The binder covered a surface of the bacterial ascorbate-specific PTS system EIIA component where several helices and their neighboring loops come together. A hydrophobic patch of isoleucine, leucine and alanine lay toward one end, histidines sat near the middle, and acidic and small polar residues lined the other end.

Target sequence: MKLQSVDESLIQIDVEAENFEDAVRKSMEPLVAQEYVKPSYVEKILSIYRETGPYIVITTHIALPHADSEAGALKMGIGFTKLKHSVVSGNVANDPVKYLFPLSATDSTKHIQMLSKLAELLGNPSFVEGLDTVTSKEEFIALLTKYEGNEQHDA

The starting design was a helical minibinder of 76 residues: SKREVILNLIRALRTYFEHILKTESYGIESPEKVQQYIDEFEEIYEETDDEEIREEIEELIDTLEELKEKVEEEEQ

Computed backbone of the complex, before any changes:
């Protein structure tokens, strides 16, 4: 079974960001432009970040910007943004952030399935190390396919 | 590690929903959508024997139950 979790049109490589908030906004730009989320969805994430800290930074170098469906999620999807230069979020254990996986979920079941799959990937050191070698959308898709499609071949 | 990623994801969701409750900014949620999150995390709770993950899920579910009650009140 193969999970297609990331839409190619939502993949960005070598993105320049001034700071963590700018990185989050830029990671969400393709999702806003393609109507996966409303602009208010992005503002909700940033509002919470300002008030509570870097809650969306979930492991070394990686943030997962997300909100609930009623904050403005319109279509299910996951993006990927690799920053040209990492930024400091305030999560000392995981800083600096270089990779963002913005997520939109309109259904809680699919949302949790997506998070579970991401947890498997992001918990795999080889996948996370592989992100540093990615220089194009095609290379990211290949990396993703390799680790999501771990061989289940019986023949 | 996958364990730490899972813990941080649960904590992130809890932080998110706690903030929604505190600021009363829970848009057009429905009690059914909140219940779906509860049901999914109850299933994960039953499937894991990691004590810390179970504790974090319990706290998240408590937050979601409170959210459900608030959303139900607004529908009335």
């Amino acid at each position: 079974m193969k999970l297609q979790s990331v839409d190619e049109s939502l993949i960005q490589i070598d993105v320049e960001a001034e700071n963590f908030e700018d990185a989050v906004r830029k990671s969400m730009e393709p999702l806003v432009a393609q109507e996966y989320v409303k602009p208010s969805y992005v503002e909700k994430i940033l509002s919470i970040y300002r008030e509570t800290g870097p809650y969306i930074v979930i492991t070394t170098h990686i943030a997962l910007p997300h909100a609930d469906s009623e904050a403005g999620a319109l279509k299910m999807g996951i993006g990927f943004t690799k920053l040209k230069h990492s930024v400091v979020s305030g999560n000392v254990a995981n800083d600096p952030v270089k990779y963002l996986f913005p997520l939109s979920a309109t259904d809680s079941t699919k949302h949790i399935q997506m998070l579970s799959k991401l947890a498997e990937l992001l918990g795999n050191p080889s996948f996370v190390e592989g992100l540093d070698t990615v220089t194009s959308k095609e290379e990211f898709i290949a990396l993703l396919t390799k680790y999501e499609g771990n061989e289940q071949h019986d023949a | 590690s996958k364990r730490e990623v899972i813990l941080n994801l649960i904590r992130a969701l809890r932080t998110y929903f706690e903030h929604i409750l505190k600021t009363e900014s829970y848009g057009i949620e429905s009690p059914e959508k909140v219940q779906q999150y509860i049901d999914e995390f109850e299933e994960i709770y039953e499937e894991t024997d990691d004590e810390e993950i179970r504790e974090e899920i319990e706290e998240l579910i408590d937050t979601l139950e409170e959210l459900k009650e608030k959303v139900e009140e607004e529908e009335q």

The binder's first helix ran from the patch around target Ile58, Leu115 and Leu122, past Tyr55, to Lys44 and Asp68. A loop then passed target Glu70, and the second helix lay against target Ser108, His111 and Ile112. All structures and binding effects here were computed rather than measured, and may be mistaken.

## Trial 1: Positions 8, 16 and 37

Swapping binder Asn8 to Leu, Tyr16 to Asn and Tyr37 to Asp sharply decreased predicted affinity. Leu8 could not keep the hydrogen bond to the backbone of target Ile58. The shorter Asn16 lost target Ile48, and Asp37 lost target His111. New hydrogen bonds to target His66 and Ser108 apparently did not compensate, although no swap could be blamed individually. The starting design remained the current lead.

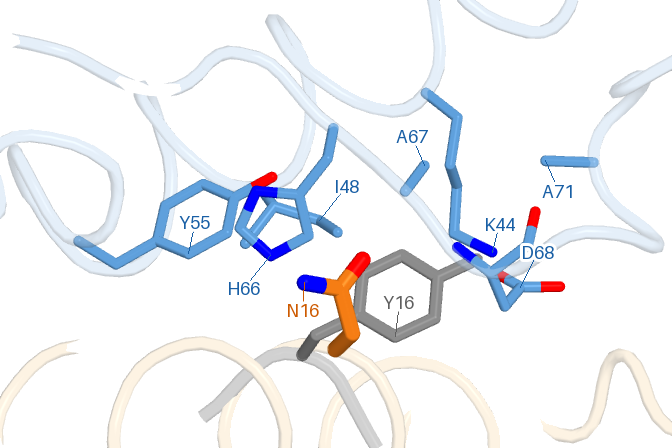
Tyr16 to Asn is shown near target Ile48, His66 and Asp68, with the old side chain gray, the new one orange and target residues blue. Dashes in these pictures mark polar contacts in a single prediction; the text goes by what most predictions agree on, which may be fewer bonds.

## Trial 2: Positions 1, 8 and 29

With Ser1 to Tyr, Asn8 to Leu and Glu29 to Tyr, the predicted effect was strongly negative. Tyr1 rested against target Gly123 and Pro125, while Tyr29 in the loop replaced a like-charge encounter with target Asp68 by a hydrogen bond. Both changes looked reasonable, but position 8 again lost its bond to the target backbone, making that shared swap a suspect.

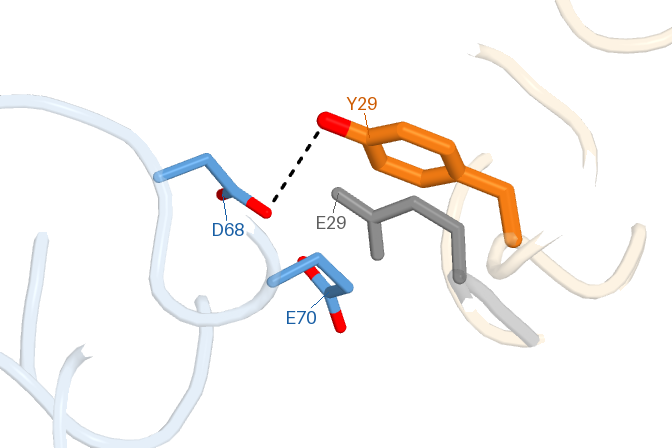
Glu29 to Tyr is shown beside target Asp68 and Glu70.

## Trial 3: Position 19

His19 to Tyr, in the first helix, left predicted affinity about the same. Either ring lay against target Ile48 and Glu51, but only histidine formed a hydrogen bond with Glu51. Covering this surface may therefore have mattered more than the bond. The swap was not kept.

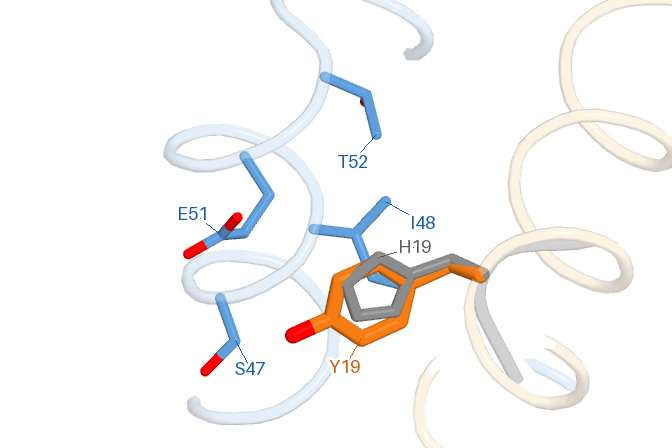
His19 to Tyr is shown with target Ile48, Glu51 and Thr52.

## Trial 4: Position 33

When Lys33 to Glu reversed a charge in the second helix, the modelled interface improved. Lysine had formed a salt bridge with target Glu70. Glutamate instead touched target Asp107 and made hydrogen bonds with Ser69 and Ser108, including the latter's backbone. Binder Glu29 also ceased to sit near the like charge of target Asp68, and binder Leu13 gained contact with target His66. This arrangement seemingly outweighed the salt bridge, a kind of interaction often weakened by exposure to water. The variant became the current lead.

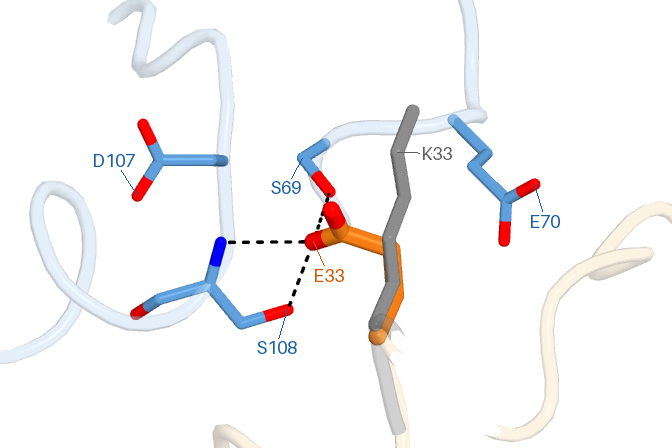
Lys33 to Glu is shown among target Ser69, Glu70, Asp107 and Ser108.

## Trial 5: Position 13

Leu13 to Tyr decreased predicted affinity. Leucine, midway along the first helix, had nestled against target His66 and Leu115. Tyrosine kept these neighbors and added a hydrogen bond to target His111, but binder Tyr16 lost its bond to target Lys44 and binder Ile20 drew away from that residue. The larger ring may have shifted the helix, so that a local gain carried a cost elsewhere. Leu13 stayed.

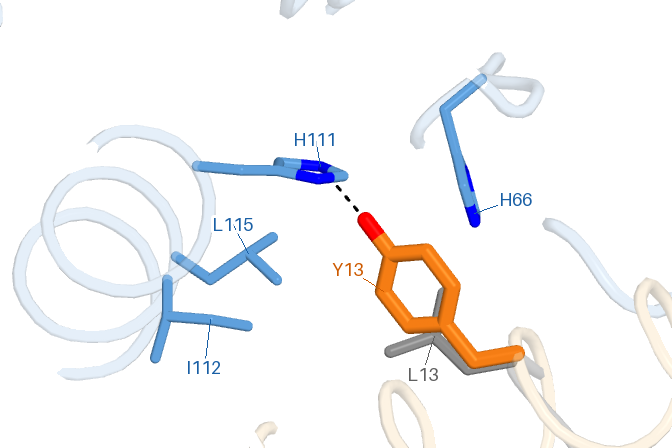
Leu13 to Tyr is shown near target His66, His111 and Leu115.

## Trial 6: Position 16

The predicted effect of Tyr16 to Ile was roughly neutral. Isoleucine gave up the hydrogen bonds to target Lys44 and Asp68, yet stayed against Tyr55, Ala67 and Asp68 and reached His66. Nonpolar bulk thus appeared able to stand in for the tyrosine and its polar bonds. The current lead was unchanged.

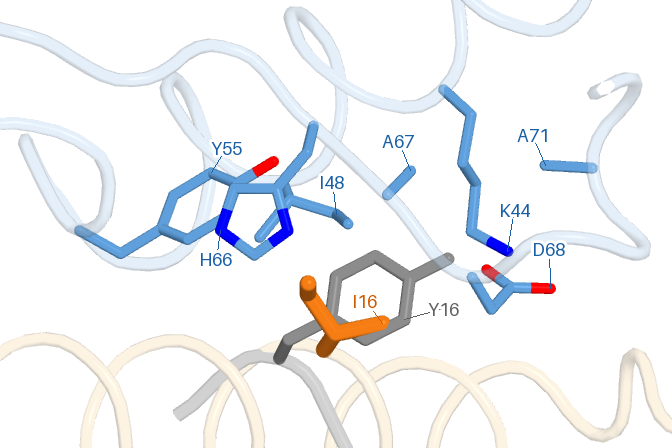
Tyr16 to Ile is shown with target Lys44, Tyr55, Ala67 and Asp68.

## Trial 7: Positions 12, 16 and 28

Ala12 to Arg, Tyr16 to Ala and Ile28 to Glu together had a strongly negative predicted effect. The variant could not be placed reliably on the target, so only the old contacts offered clues. Arginine may have been too large for alanine's place against target Tyr55, alanine removed most of the bulk at position 16, and glutamate put a negative charge where Ile28 had touched target Asp68. None was carried forward.

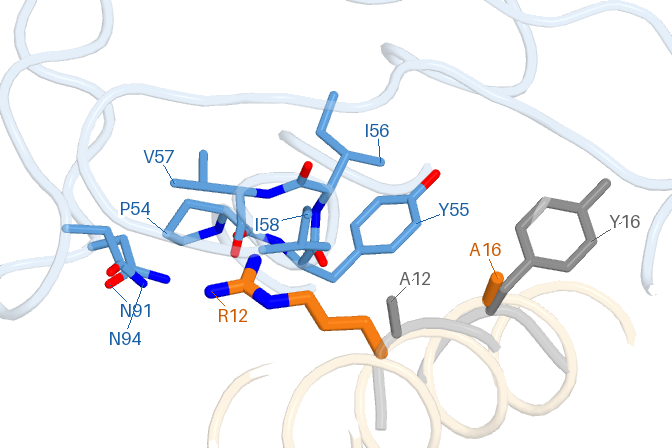
Tyr16 to Ala and Ala12 to Arg are shown with target Tyr55, Ile56 and Ile58, with the variant laid onto the earlier design's pose.

## Trial 8: Positions 6, 17 and 37

After Ile6 to Val, Phe17 to Met and Tyr37 to Leu, the modelled interface deteriorated greatly. Val6 lost an already marginal contact with target Ala119, and position 17 moved from target Asp68 to Ile112. Leu37 still reached Ile112 but had no hydroxyl to bond with target His111. Tyr37 had also been removed in trial 1, which suggested, without isolating it, that this residue mattered. The swaps were discarded.

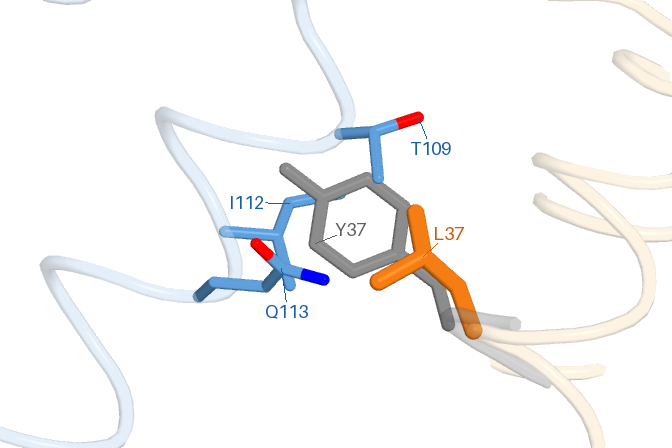
Tyr37 to Leu is shown near target Thr109, Ile112 and Gln113, with the old binder laid onto the new pose.

## Trial 9: Positions 5, 9 and 30

Val5 to Ile, Leu9 to Ile and Ser30 to Thr made little difference to predicted affinity. Ile5 kept target Thr59, Ala119 and Leu122, while Ile9 kept target Ile58 and Leu115 and added Leu64. Position 30 still formed a hydrogen bond with target Glu70. The hydrophobic patch seemed to accept similar aliphatic shapes, and the current lead stood.

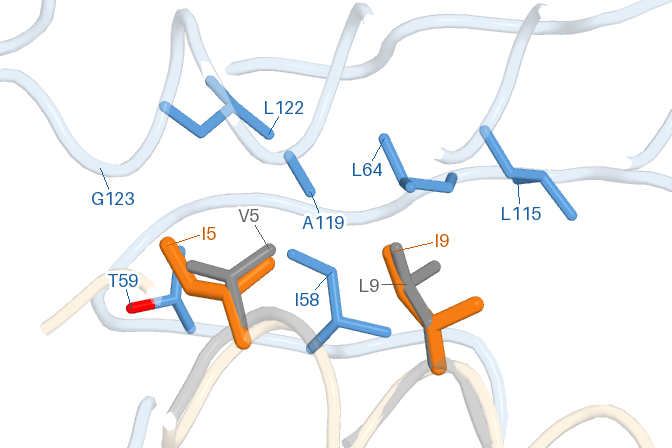
Val5 to Ile and Leu9 to Ile are shown against target Ile58, Leu64, Leu115 and Leu122.

## Trial 10: Positions 12, 36 and 72

Combining Ala12 to Ser, Gln36 to Met and Glu72 to Ile increased predicted affinity. Serine preserved alanine's contact with target Tyr55 and added hydrogen bonds to that residue's backbone and to target His66. A hydroxyl can satisfy such polar groups while taking up little room. Met36 settled against target Asp107, which glutamine had only grazed, whereas position 72 in the third helix had no lasting target contact before or after. Ser12 offered the clearest chemical explanation, but its share could not be separated from the others. All three swaps joined Glu33 in the current lead.

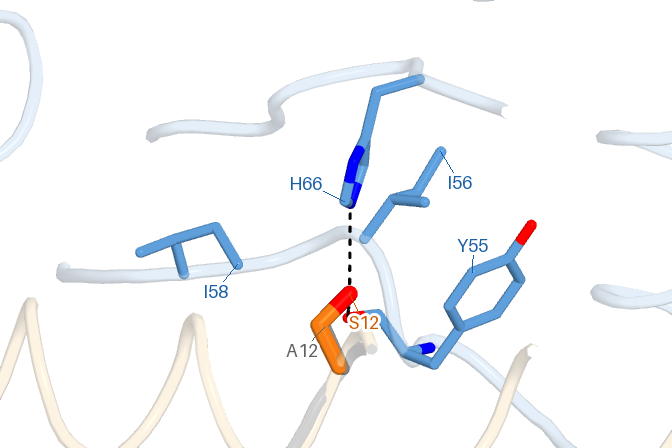
Ala12 to Ser is shown with target Tyr55, Ile58 and His66.

## Trial 11: Position 13

With Leu13 to Lys, predicted affinity decreased steeply. Lysine still touched target Leu115 and bonded to His111, but it left His66, and the neighboring binder Ser12 lost its hydrogen bond to that histidine. Placing a charge in this partly nonpolar site probably cost more than the new bond returned. Leucine was retained.

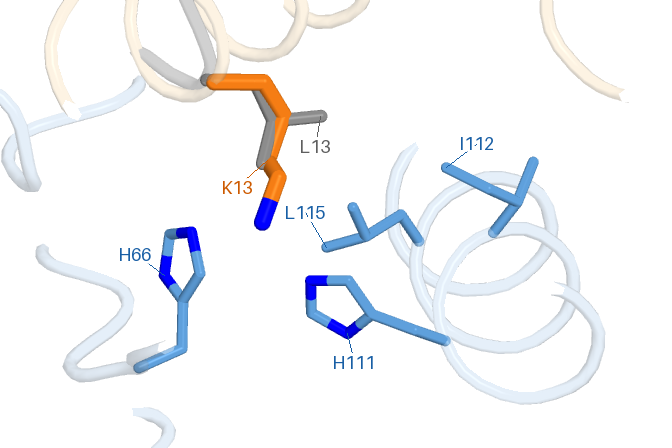
Leu13 to Lys is shown among target His66, His111 and Leu115.

## Trial 12: Positions 2, 9 and 13

Lys2 to Arg, Leu9 to Ala and Leu13 to Ile caused the modelled interface to deteriorate markedly. Arg2 formed a salt bridge with target Glu120, which lysine only brushed in the current lead. However, Ala9 lost target Leu115 and scarcely reached Ile58, and Ile13 lost target His66. A salt bridge at the edge apparently could not repay looser packing in the center, and the set was dropped.

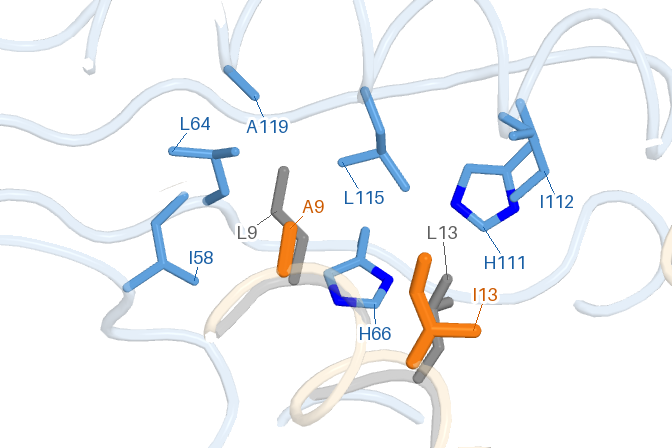
Leu13 to Ile and Leu9 to Ala are shown near target Ile58, His66 and Leu115.

## Trial 13: Position 13

Leu13 to Tyr was repeated, now alongside Ser12, and its predicted effect was again negative. Tyrosine bonded to target His111 as before, but this time left Leu115. Binder Val5 also lost target Thr59, and binder Ser30 its backbone bond to target Glu70. These scattered losses fitted the idea that the ring disturbed the binder's seating. The current lead kept leucine.

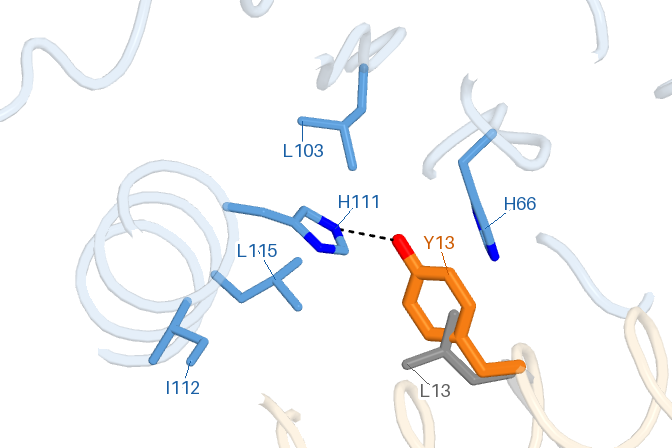
Leu13 to Tyr is shown with target His66, Leu103, His111 and Leu115.

## Trial 14: Positions 8, 12 and 40

For Asn8 to Ile, Ser12 to Tyr and Glu40 to Lys, the decrease in predicted affinity was large. The binder adopted a different pose, with Tyr12 reaching target Leu64, Leu103 and His111. The hydrogen bonds to the backbones of target Ile58 and Tyr55 disappeared, and Lys40 lost glutamate's contacts with target Thr109 and Ile112. As in trial 7, a bulky residue at position 12 may have been incompatible with the original pose, though the other swaps could have contributed. None was kept.

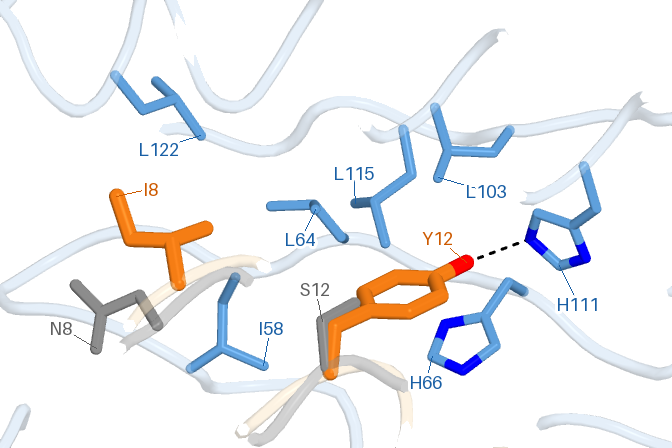
Ser12 to Tyr and Asn8 to Ile are shown with target Ile58, His66 and His111, with the old binder laid onto the new pose.

## Trial 15: Position 27

Gly27 to Met, in the binder's loop, had no clear predicted effect. Methionine lay against target Glu70, which glycine had hardly reached. Nearby, binder Ser25 gained hydrogen bonding to target Lys44 as binder Tyr16 lost it. The gains and losses may have cancelled, and glycine stayed.

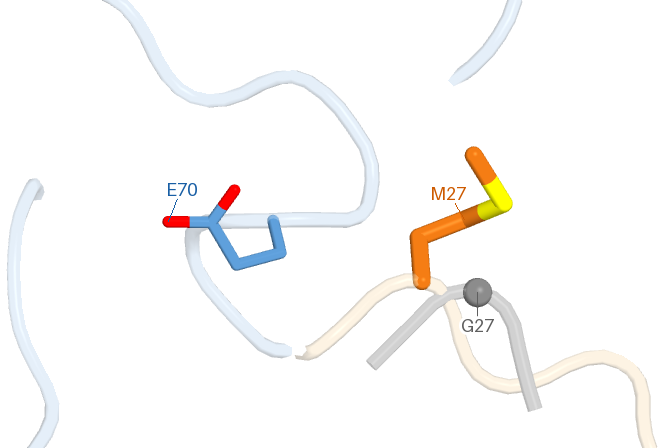
Gly27 to Met is shown beside target Glu70.

## Trial 16: Position 8

Made alone, Asn8 to Leu decreased predicted affinity. Leucine still touched target Ile58 but could not bond to its backbone, and no other contact changed. This was the most direct evidence that the asparagine's hydrogen bond mattered, even beside a hydrophobic residue. Its loss probably contributed to the larger declines in trials 1, 2 and 14. Asn8 was retained.

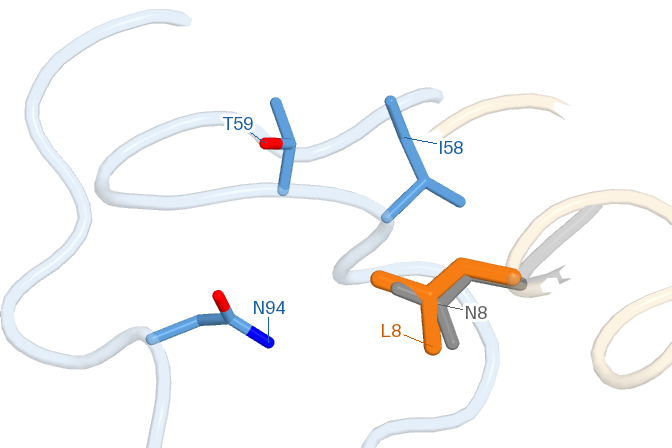
Asn8 to Leu is shown near target Ile58, Thr59 and Asn94.

## Trial 17: Position 5

Val5 to Ile on its own left predicted affinity essentially unchanged. The slightly larger side chain kept target Thr59, Ala119 and Leu122 and also reached Ile58. In agreement with trial 9, valine seemed to cover this patch adequately already, and it remained in the current lead.

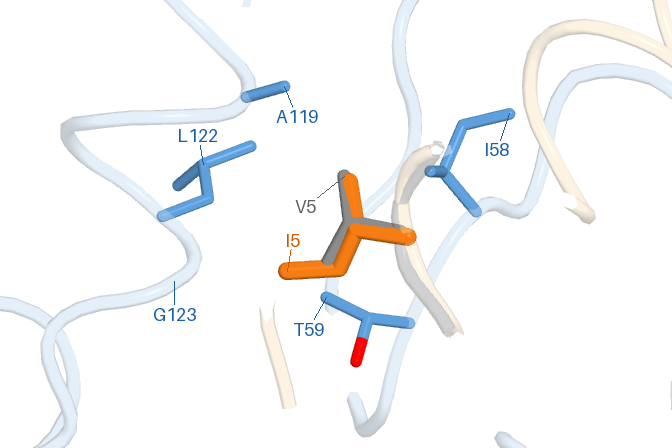
Val5 to Ile is shown against target Ile58, Thr59, Ala119 and Leu122.

## Trial 18: Positions 1, 28 and 36

Following Ser1 to Thr, Ile28 to Met and Met36 to Phe, the modelled interface deteriorated. Position 1 remained on the fringe near target Gly123. Met28 lost isoleucine's contact with target Asp68, and Phe36 left target Asp107 and only skimmed Ser108 and Thr109. Both replacements were still hydrophobic, so shape was the likelier problem, though the trial could not show at which position. The swaps were not adopted.

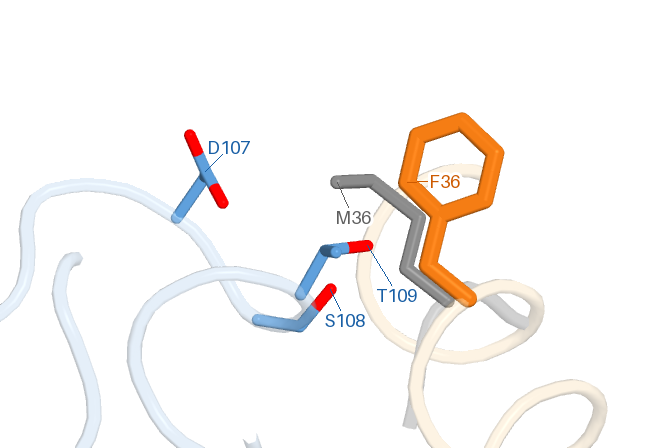
Met36 to Phe is shown with target Asp107, Ser108 and Thr109.

## The resulting design

The best design overall came from trial 10 and carried Ala12 to Ser, Lys33 to Glu, Gln36 to Met and Glu72 to Ile. Its interface was modelled with confidence and was greatly improved over that of the start.

Final sequence: SKREVILNLIRSLRTYFEHILKTESYGIESPEEVQMYIDEFEEIYEETDDEEIREEIEELIDTLEELKEKVIEEEQ

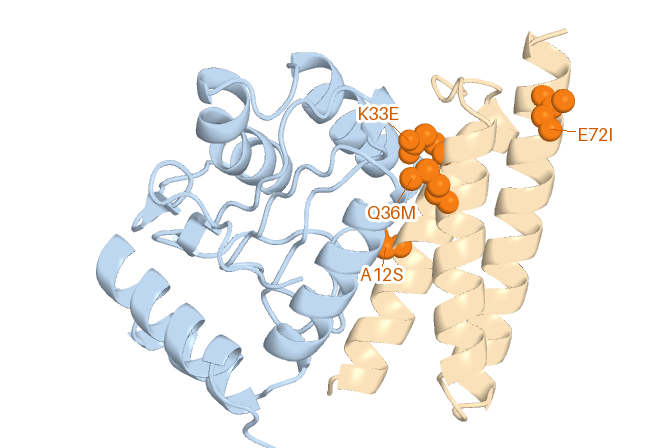
The whole final complex is shown with the target pale blue, the binder pale orange and the side chains that differ from the start as orange spheres.

Against this target, the predictions favored a first helix that combined aliphatic packing with well-placed polar groups. Binder Val5, Leu9 and Leu13 covered the patch around target Ile58, Leu115 and Leu122. Isoleucine was tolerated at positions 5 and 9, whereas position 13 preferred leucine to an aromatic or charged residue. Asn8 bonded to the target's loop backbone, as did the small Ser12, whose benefit was seen only in combination. Larger side chains suited the far end, with Tyr or Ile at position 16 and His or Tyr at position 19.

On the second helix, the predictions favored glutamate over lysine at position 33, facing target Ser108. Less directly, they supported Met36 against target Asp107 and Tyr37 against target His111 and Ile112. The clearest things to avoid were leucine at position 8 and tyrosine or lysine at position 13. Combined swaps also cautioned against enlarging position 12, cutting position 9 or 16 down to alanine, and removing the tyrosine at position 37.